# Side-chain substitutions in a minibinder against ThiS

The target was the thiamine biosynthesis protein ThiS from Pseudomonadota: MPRIAFTTHLEALGPVDPTPYAARTVDELLKAVAADYPRITAYVLDDQRRVRKHIAIFVDDVMQPRETALATLLDDDSEVYVMQALSGG

The starting design was a 90-residue minibinder: PEYTEEEVEFNLKVLLKQAKEFIKRLKKAGMSKGAIRKKVLKEMEKVFKHMFPRLNIKELVEILKEAIKDEDYDEDEVAEKMMEAVRKQQ

Here is the predicted structure of the unmutated complex.
Amino acid sequence: MPRIAFTTHLEALGPVDPTPYAARTVDELLKAVAADYPRITAYVLDDQRRVRKHIAIFVDDVMQPRETALATLLDDDSEVYVMQALSGG
Amino acid sequence: PEYTEEEVEFNLKVLLKQAKEFIKRLKKAGMSKGAIRKKVLKEMEKVFKHMFPRLNIKELVEILKEAIKDEDYDEDEVAEKMMEAVRKQQ
């Protein structure tokens, strides 16, 4: 299973240690995480389910373009990391 | 809220650790040291601009350029050097 970790300075909005979830895309991964951490969708995605401008999603240490990040394919060795840029907006 | 130095330093440490892992992946893929350094610097410049849009990140990239000569650099030590550059912008 791919693993996901979040880095935030505020309350645990998602797992901070790498945590495995069954998923074949980043989109499916975020939906699986949201079952455990229900506020994560609003944190990562806007109301049109687009990745927010101040969010960075890394797959295997490479930052994914915001417009295509959700469609990125994952395998069992994939490591996904989510960060927030410090200047929102 | 605005950034604190603690928040900037925390994110720098995370990004520096990820850059180290990226180097390891590229080495495993058979890429030359020169090509790895160019790719890592290019990618990390994009990442720094995205994560710290209000900072001048040029000095951070220069510090990284020196740090990645040692592929197993200490991310805490490098982050502190970068924080010295950040503080000078204040």

The site on ThiS centred on strands carrying Ile55, Ala56, Phe58, Tyr81 and Met83. Surrounding target loops contributed His9, Val62, Met63, Ala85 and Leu86, while Asp60, Asp61 and Glu79 formed an acidic edge. The binder met this surface with its first two helices and the loops beside them.

All structures here were generated by a model, and the effects on binding were predicted from them rather than measured. Each candidate was made from, and compared with, the best design up to that point, called the working design.

## Alanine in place of Phe22

Alanine in place of Phe22, in the binder's first helix, gave a large predicted loss. The phenylalanine had rested against target Val62, and without it the binder could not be placed reliably. A methyl group was probably too short to preserve that hydrophobic contact.

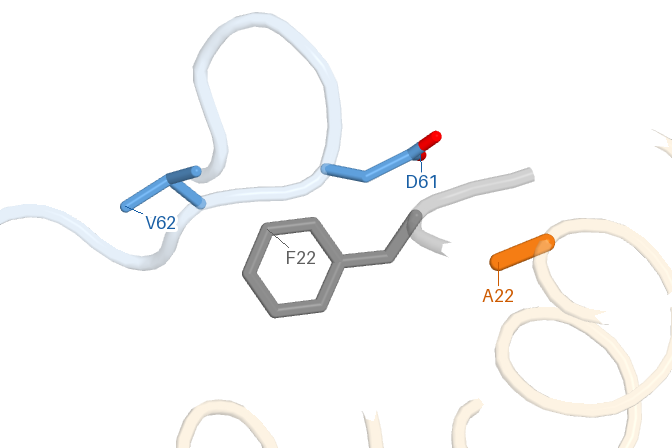
Alanine (orange) in place of Phe22 (gray), with target Asp61 and Val62 in blue. Only one of the repeated predictions is pictured each time, with dashes for its possible hydrogen bonds; a bond that most other predictions lack is treated as absent in the text.

## Phenylalanine in place of Tyr3

With phenylalanine in place of Tyr3, the modelled interface deteriorated. The tyrosine, in the binder's opening loop, had lain against target Leu86 and Ser87; the candidate's pose was uncertain. Only a hydroxyl was removed, and since it had shown no hydrogen bond to the target, the contacts left the loss unexplained.

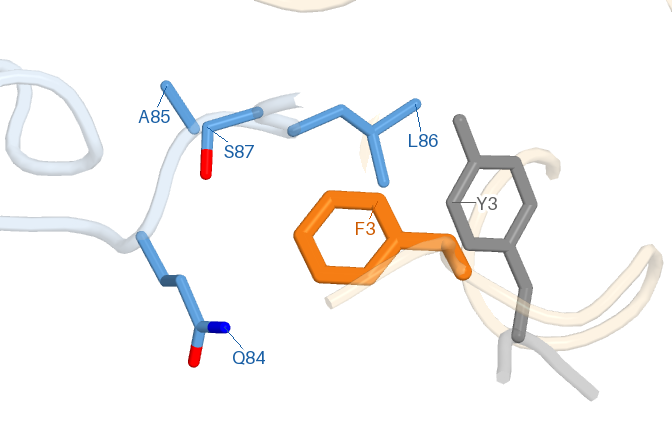
Phenylalanine in place of Tyr3, beside target Gln84 through Ser87.

## Glutamine in place of Phe10

Glutamine in place of Phe10 caused a large predicted loss. This first-helix ring had packed against target His9, and no dependable pose emerged after the substitution. A flexible polar amide was presumably a poor substitute for a flat aromatic face.

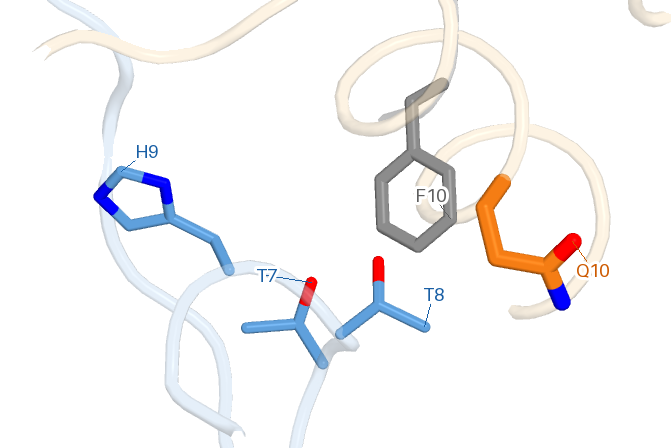
Glutamine in place of Phe10, with target Thr7, Thr8 and His9.

## Lysine in place of Arg25

Lysine in place of Arg25 brought a predicted loss. From the first helix, the arginine had formed salt bridges with target Asp60, Asp61 and Glu79. Lysine kept the charge but left the placement in doubt, suggesting that arginine's reach or broad guanidinium group mattered too.

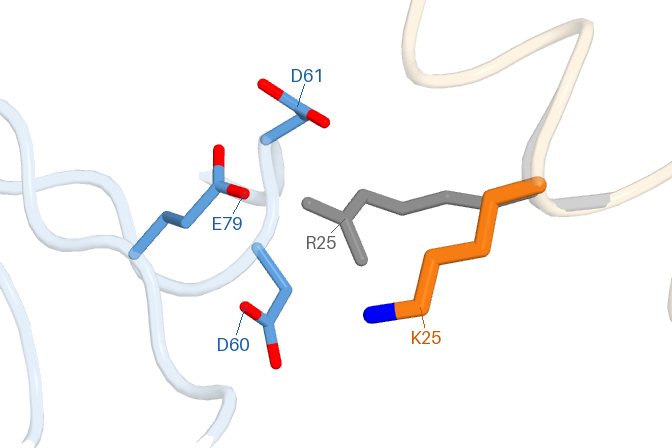
Lysine in place of Arg25, laid onto the earlier design's pose near target Asp60, Asp61 and Glu79.

## Phenylalanine in place of His50

With phenylalanine in place of His50, in the second helix, the modelled interface improved greatly. Histidine had hydrogen-bonded to the backbone of target Ile55 and touched Ala56 and Met63. Phenylalanine gave up the bond, kept the packing and extended it to target Lys53, His54, Ile55 and Ala85. Binder Glu43 also picked up contact with target Val62. Broader nonpolar packing apparently outweighed the hydrogen bond, and this candidate became the working design.

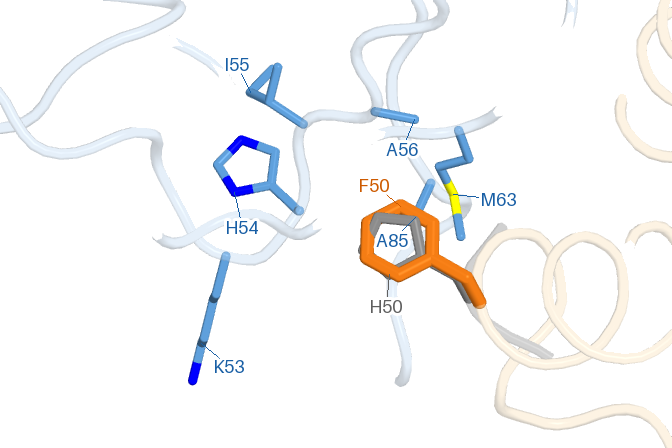
Phenylalanine in place of His50, among target Lys53 through Ala56, Met63 and Ala85.

## Leucine in place of Val14

Leucine in place of Val14 produced a large predicted loss. The first-helix valine had sat against target Tyr81 and Met83, whereas leucine only grazed Thr7 and Tyr81. The larger side chain made less contact, which suggested that shape mattered more here than added hydrophobicity.

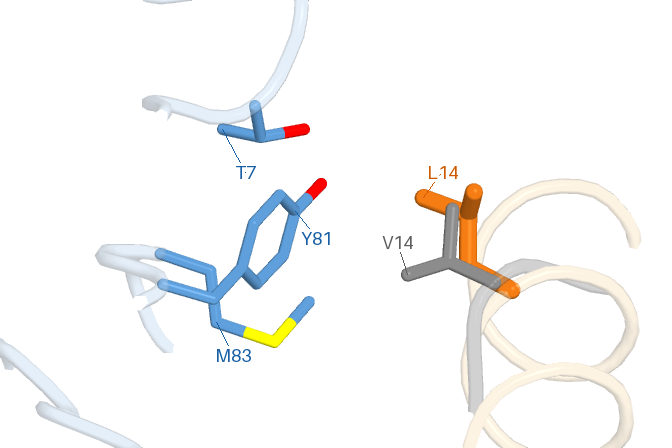
Leucine in place of Val14, with target Thr7, Tyr81 and Met83.

## Tryptophan in place of Leu15

Tryptophan in place of Leu15 made the modelled interface deteriorate sharply. Leucine had contacted target Met83 from the first helix, and the candidate had no trustworthy bound arrangement. The indole was probably too bulky for this central position.

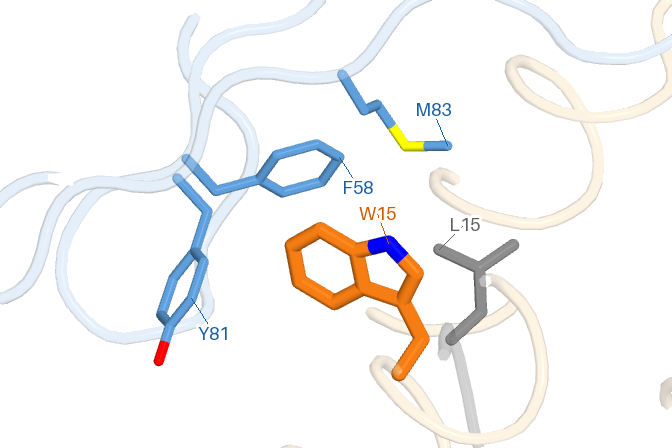
Tryptophan in place of Leu15, near target Phe58, Tyr81 and Met83.

## Glutamine in place of Tyr3, histidine in place of Lys46

Glutamine in place of Tyr3, together with histidine in place of Lys46, led to a large predicted loss. Tyr3 had leaned on target Leu86 and Ser87, while Lys46, in the second helix, had only brushed target Met63. The new complex could not be modelled with confidence. Losing the tyrosine ring was a plausible cause, but neither substitution was tested alone.

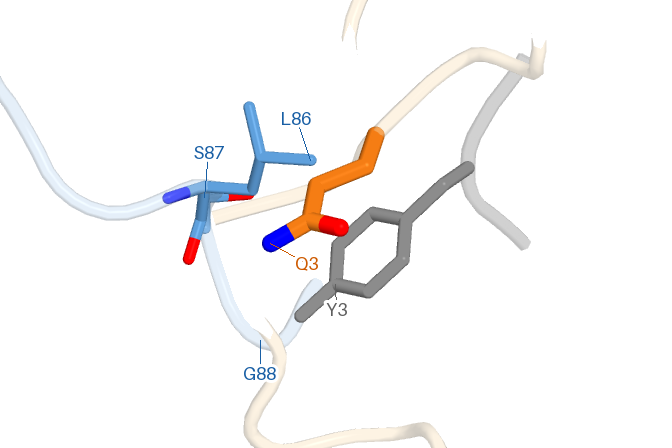
Glutamine in place of Tyr3, overlaid on the earlier design's pose beside target Leu86, Ser87 and Gly88.

## Threonine in place of Asn11, lysine in place of Gln18

Threonine in place of Asn11 and lysine in place of Gln18, both in the first helix, yielded a predicted gain. Asn11 had packed against target Met83, while threonine only skimmed Met83 and Leu86. Lys18 kept the glutamine's contact with target Phe58, added Tyr81 and formed a salt bridge with Asp61. Elsewhere, binder Leu15 lost target Met83, binder Glu43 lost target Val62, and binder Arg25 lost its bridge to target Glu79.

The new charge pair may have offset those losses, though the credit could not be divided. Both substitutions were carried forward.

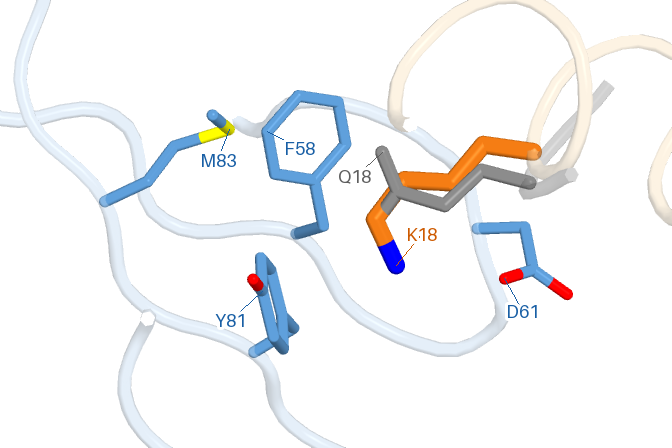
Lysine in place of Gln18, with target Phe58, Asp61, Tyr81 and Met83.

## Aspartate in place of Val8

With aspartate in place of Val8, the modelled interface deteriorated badly. Either side chain made only glancing contact with target Leu86 from the first helix. However, binder Tyr3 and Glu7 both lost their packing against that leucine, and binder Phe50 lost target Lys53. A charge beside a hydrophobic contact may have unsettled the surrounding fit.

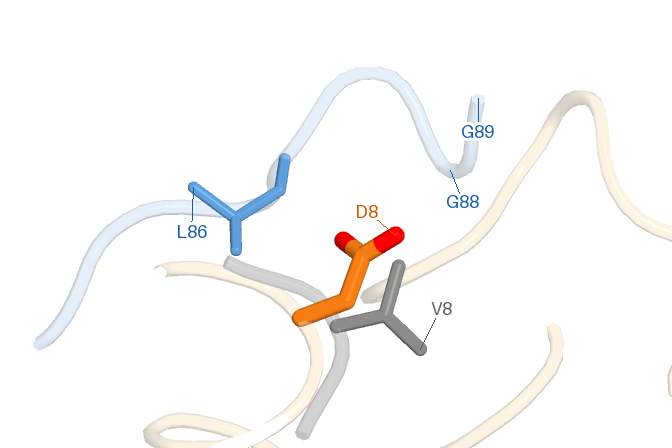
Aspartate in place of Val8, near target Leu86, Gly88 and Gly89.

## Asparagine in place of Phe50

Asparagine in place of Phe50 resulted in a large predicted loss. Of the ring's broad footprint on the target, only Met63 remained, and binder Met51 exchanged target Gln84 for Ala56. The small polar side chain seemed unable to fill the space.

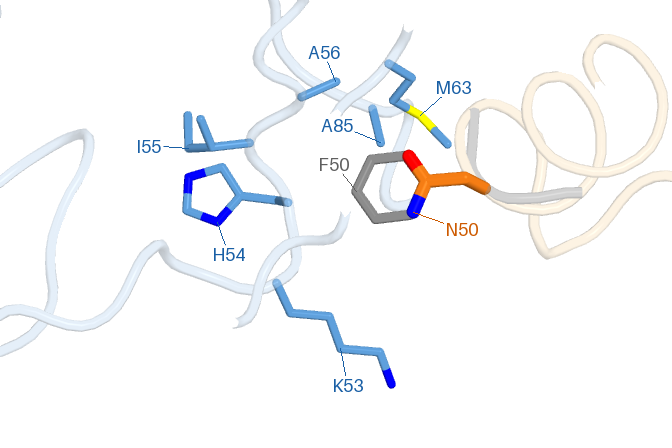
Asparagine in place of Phe50, with target Lys53 through Ala56, Met63 and Ala85.

## Leucine in place of Phe50

For leucine in place of Phe50, the outcome was a predicted loss, milder than with asparagine. Leucine held target Ala56 and Met63 but no longer reached Lys53, His54, Ile55 or Ala85. Binder Tyr3 gained contact with target Ser87. Hydrophobic character apparently supplied only part of what the phenyl ring offered.

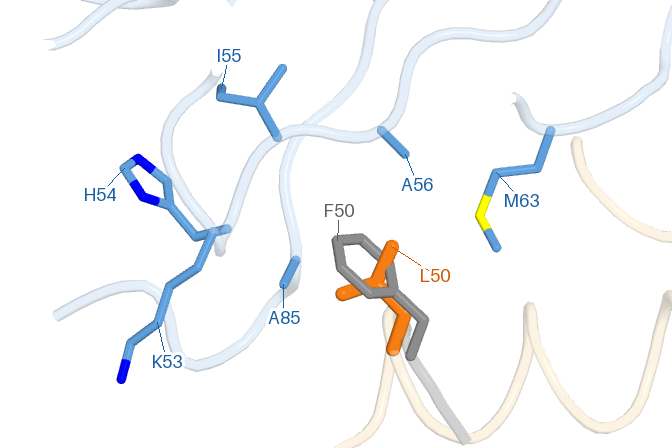
Leucine in place of Phe50, facing target Lys53 through Ala56, Met63 and Ala85.

## Tyrosine in place of Phe50

Tyrosine in place of Phe50 left the modelled interface about as good as before. It retained packing with target Ile55, Ala56, Met63 and Ala85, added Arg66, and hydrogen-bonded to the backbones of Lys53 and Ile55, while losing the packing with Lys53 and His54. Binder Arg25 regained its bridge to target Glu79, and binder Met51 lost target Gln84. The new bonds may only have repaid the cost of burying a hydroxyl. The working design kept phenylalanine.

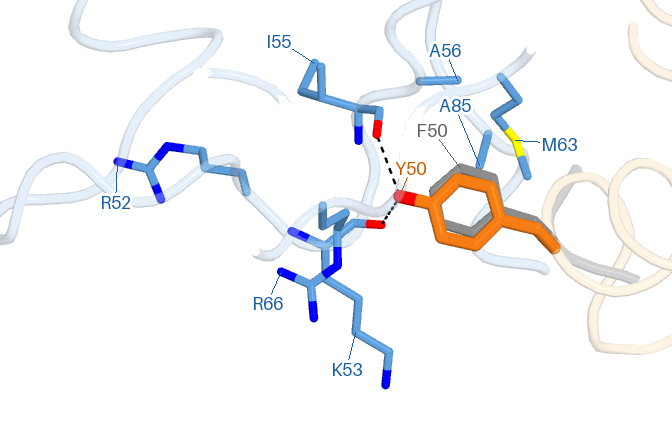
Tyrosine in place of Phe50, with target residues including Lys53, Ile55, Met63 and Arg66.

## Glutamate in place of Lys18

Glutamate in place of Lys18 incurred a large predicted loss. The lysine's packing with target Phe58 and Tyr81 disappeared, and its salt bridge gave way to a negative charge close to target Asp61. Repulsion and lost packing probably both contributed, and a restored bridge from binder Arg25 to target Glu79 did not compensate.

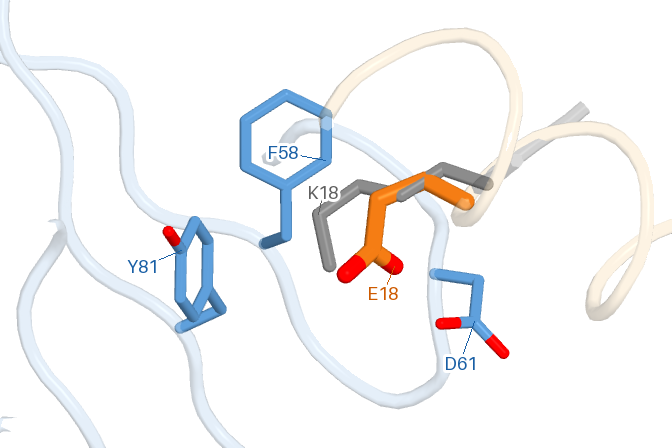
Glutamate in place of Lys18, beside target Phe58, Asp61 and Tyr81.

## Arginine in place of Glu21

With arginine in place of Glu21, the modelled interface improved. The first-helix glutamate had lain against target Asp61, acid beside acid. Arginine preserved that contact and added a salt bridge, plausibly turning repulsion into attraction. This substitution joined the working design.

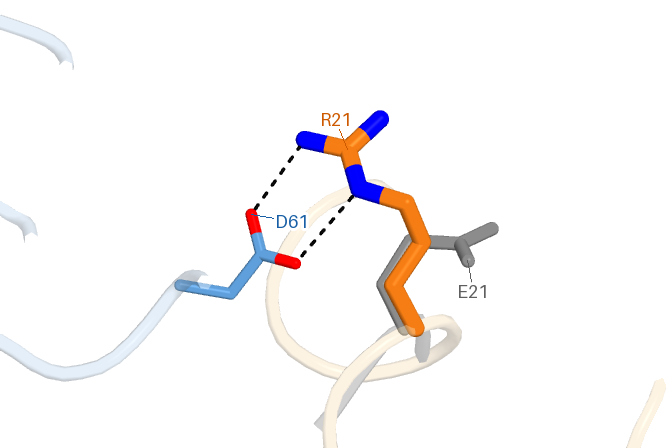
Arginine in place of Glu21, next to target Asp61.

## Phenylalanine in place of Leu15, proline in place of Arg25

Combining phenylalanine in place of Leu15 with proline in place of Arg25 gave a large predicted loss. In the working design, Leu15 touched target Phe58, while Arg25 hydrogen-bonded to the backbone of target Asp60 and paired with Asp61. No reliable pose was found for the candidate. Proline removed the charge and could have distorted the helix, and phenylalanine could have crowded the centre, but their effects were not separable.

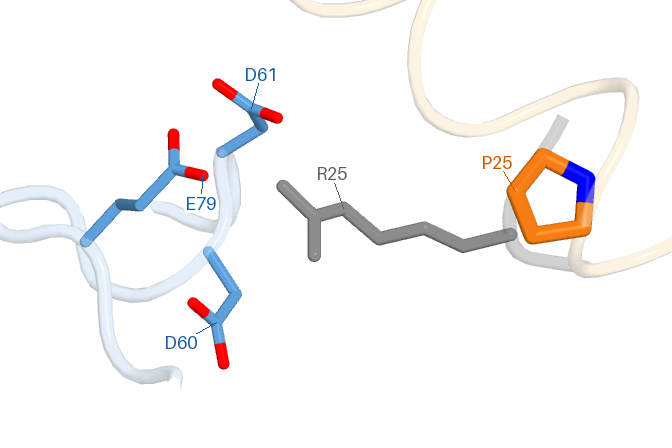
Proline in place of Arg25, superimposed on the earlier design's pose with target Asp60, Asp61 and Glu79.

## Tyrosine in place of Arg21, methionine in place of Val47

With tyrosine in place of Arg21 and methionine in place of Val47, the modelled interface deteriorated severely. Tyrosine lost the salt bridge and scarcely reached target Asp61. In the second helix, methionine kept valine's contacts with target Phe58 and Met63 and added Val62, but binder Glu43 lost a hydrogen bond to the backbone of target Met63. The missing charge, the extra bulk or both could have been responsible.

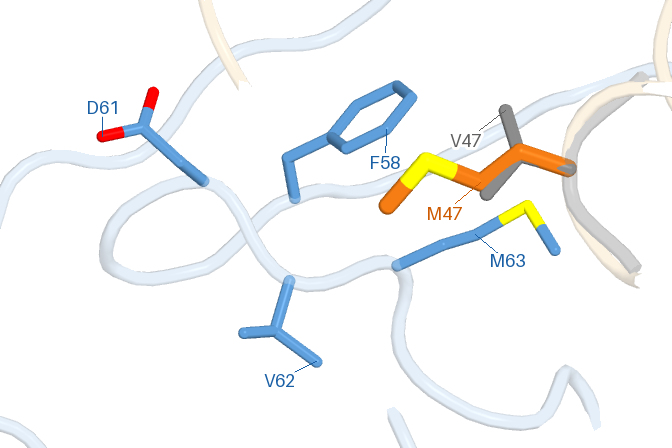
Methionine in place of Val47, with target Phe58, Asp61, Val62 and Met63.

## The final design and what ThiS wanted from a binder

The best design of the series had this sequence: PEYTEEEVEFTLKVLLKKAKRFIKRLKKAGMSKGAIRKKVLKEMEKVFKFMFPRLNIKELVEILKEAIKDEDYDEDEVAEKMMEAVRKQQ

It carried Thr11, Lys18, Arg21 and Phe50, which together gave a large predicted gain over the start and a confidently modelled interface.

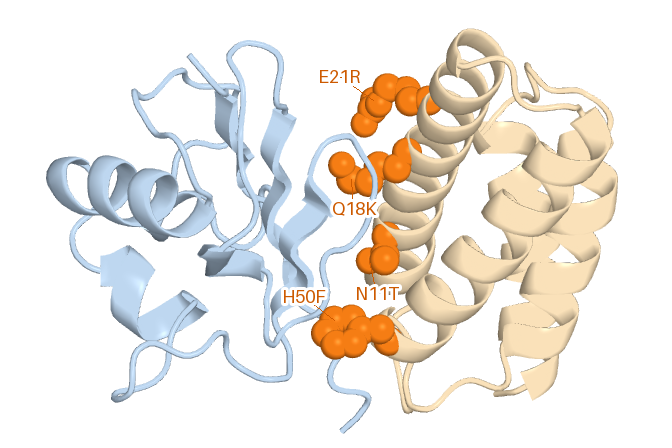
The whole final complex, with the target in pale blue, the binder in pale orange and the side chains that differ from the start as orange spheres.

The predictions favored a closely fitted hydrophobic centre. Binder position 50 did best with phenylalanine or tyrosine against target Ile55, Ala56, Met63 and Ala85. Over the target strands, binder Val14 and Leu15 were preferred to the larger residues tried. Around them, binder Tyr3, Phe10 and Phe22 supplied aromatic contacts to target Leu86, His9 and Val62, respectively. Binder Val47, Met51 and Phe52 added packing, and Met51 made a backbone hydrogen bond with target Leu86, although none of these three was tested alone.

At the target's Asp60 and Asp61, the predictions favored long, positive binder side chains: lysine at 18 and arginine at 21 and 25. They argued against acidic residues at binder positions 8, 18 and 21, extra bulk at 14 and 15, and trading the interface's aromatic rings for small or polar side chains.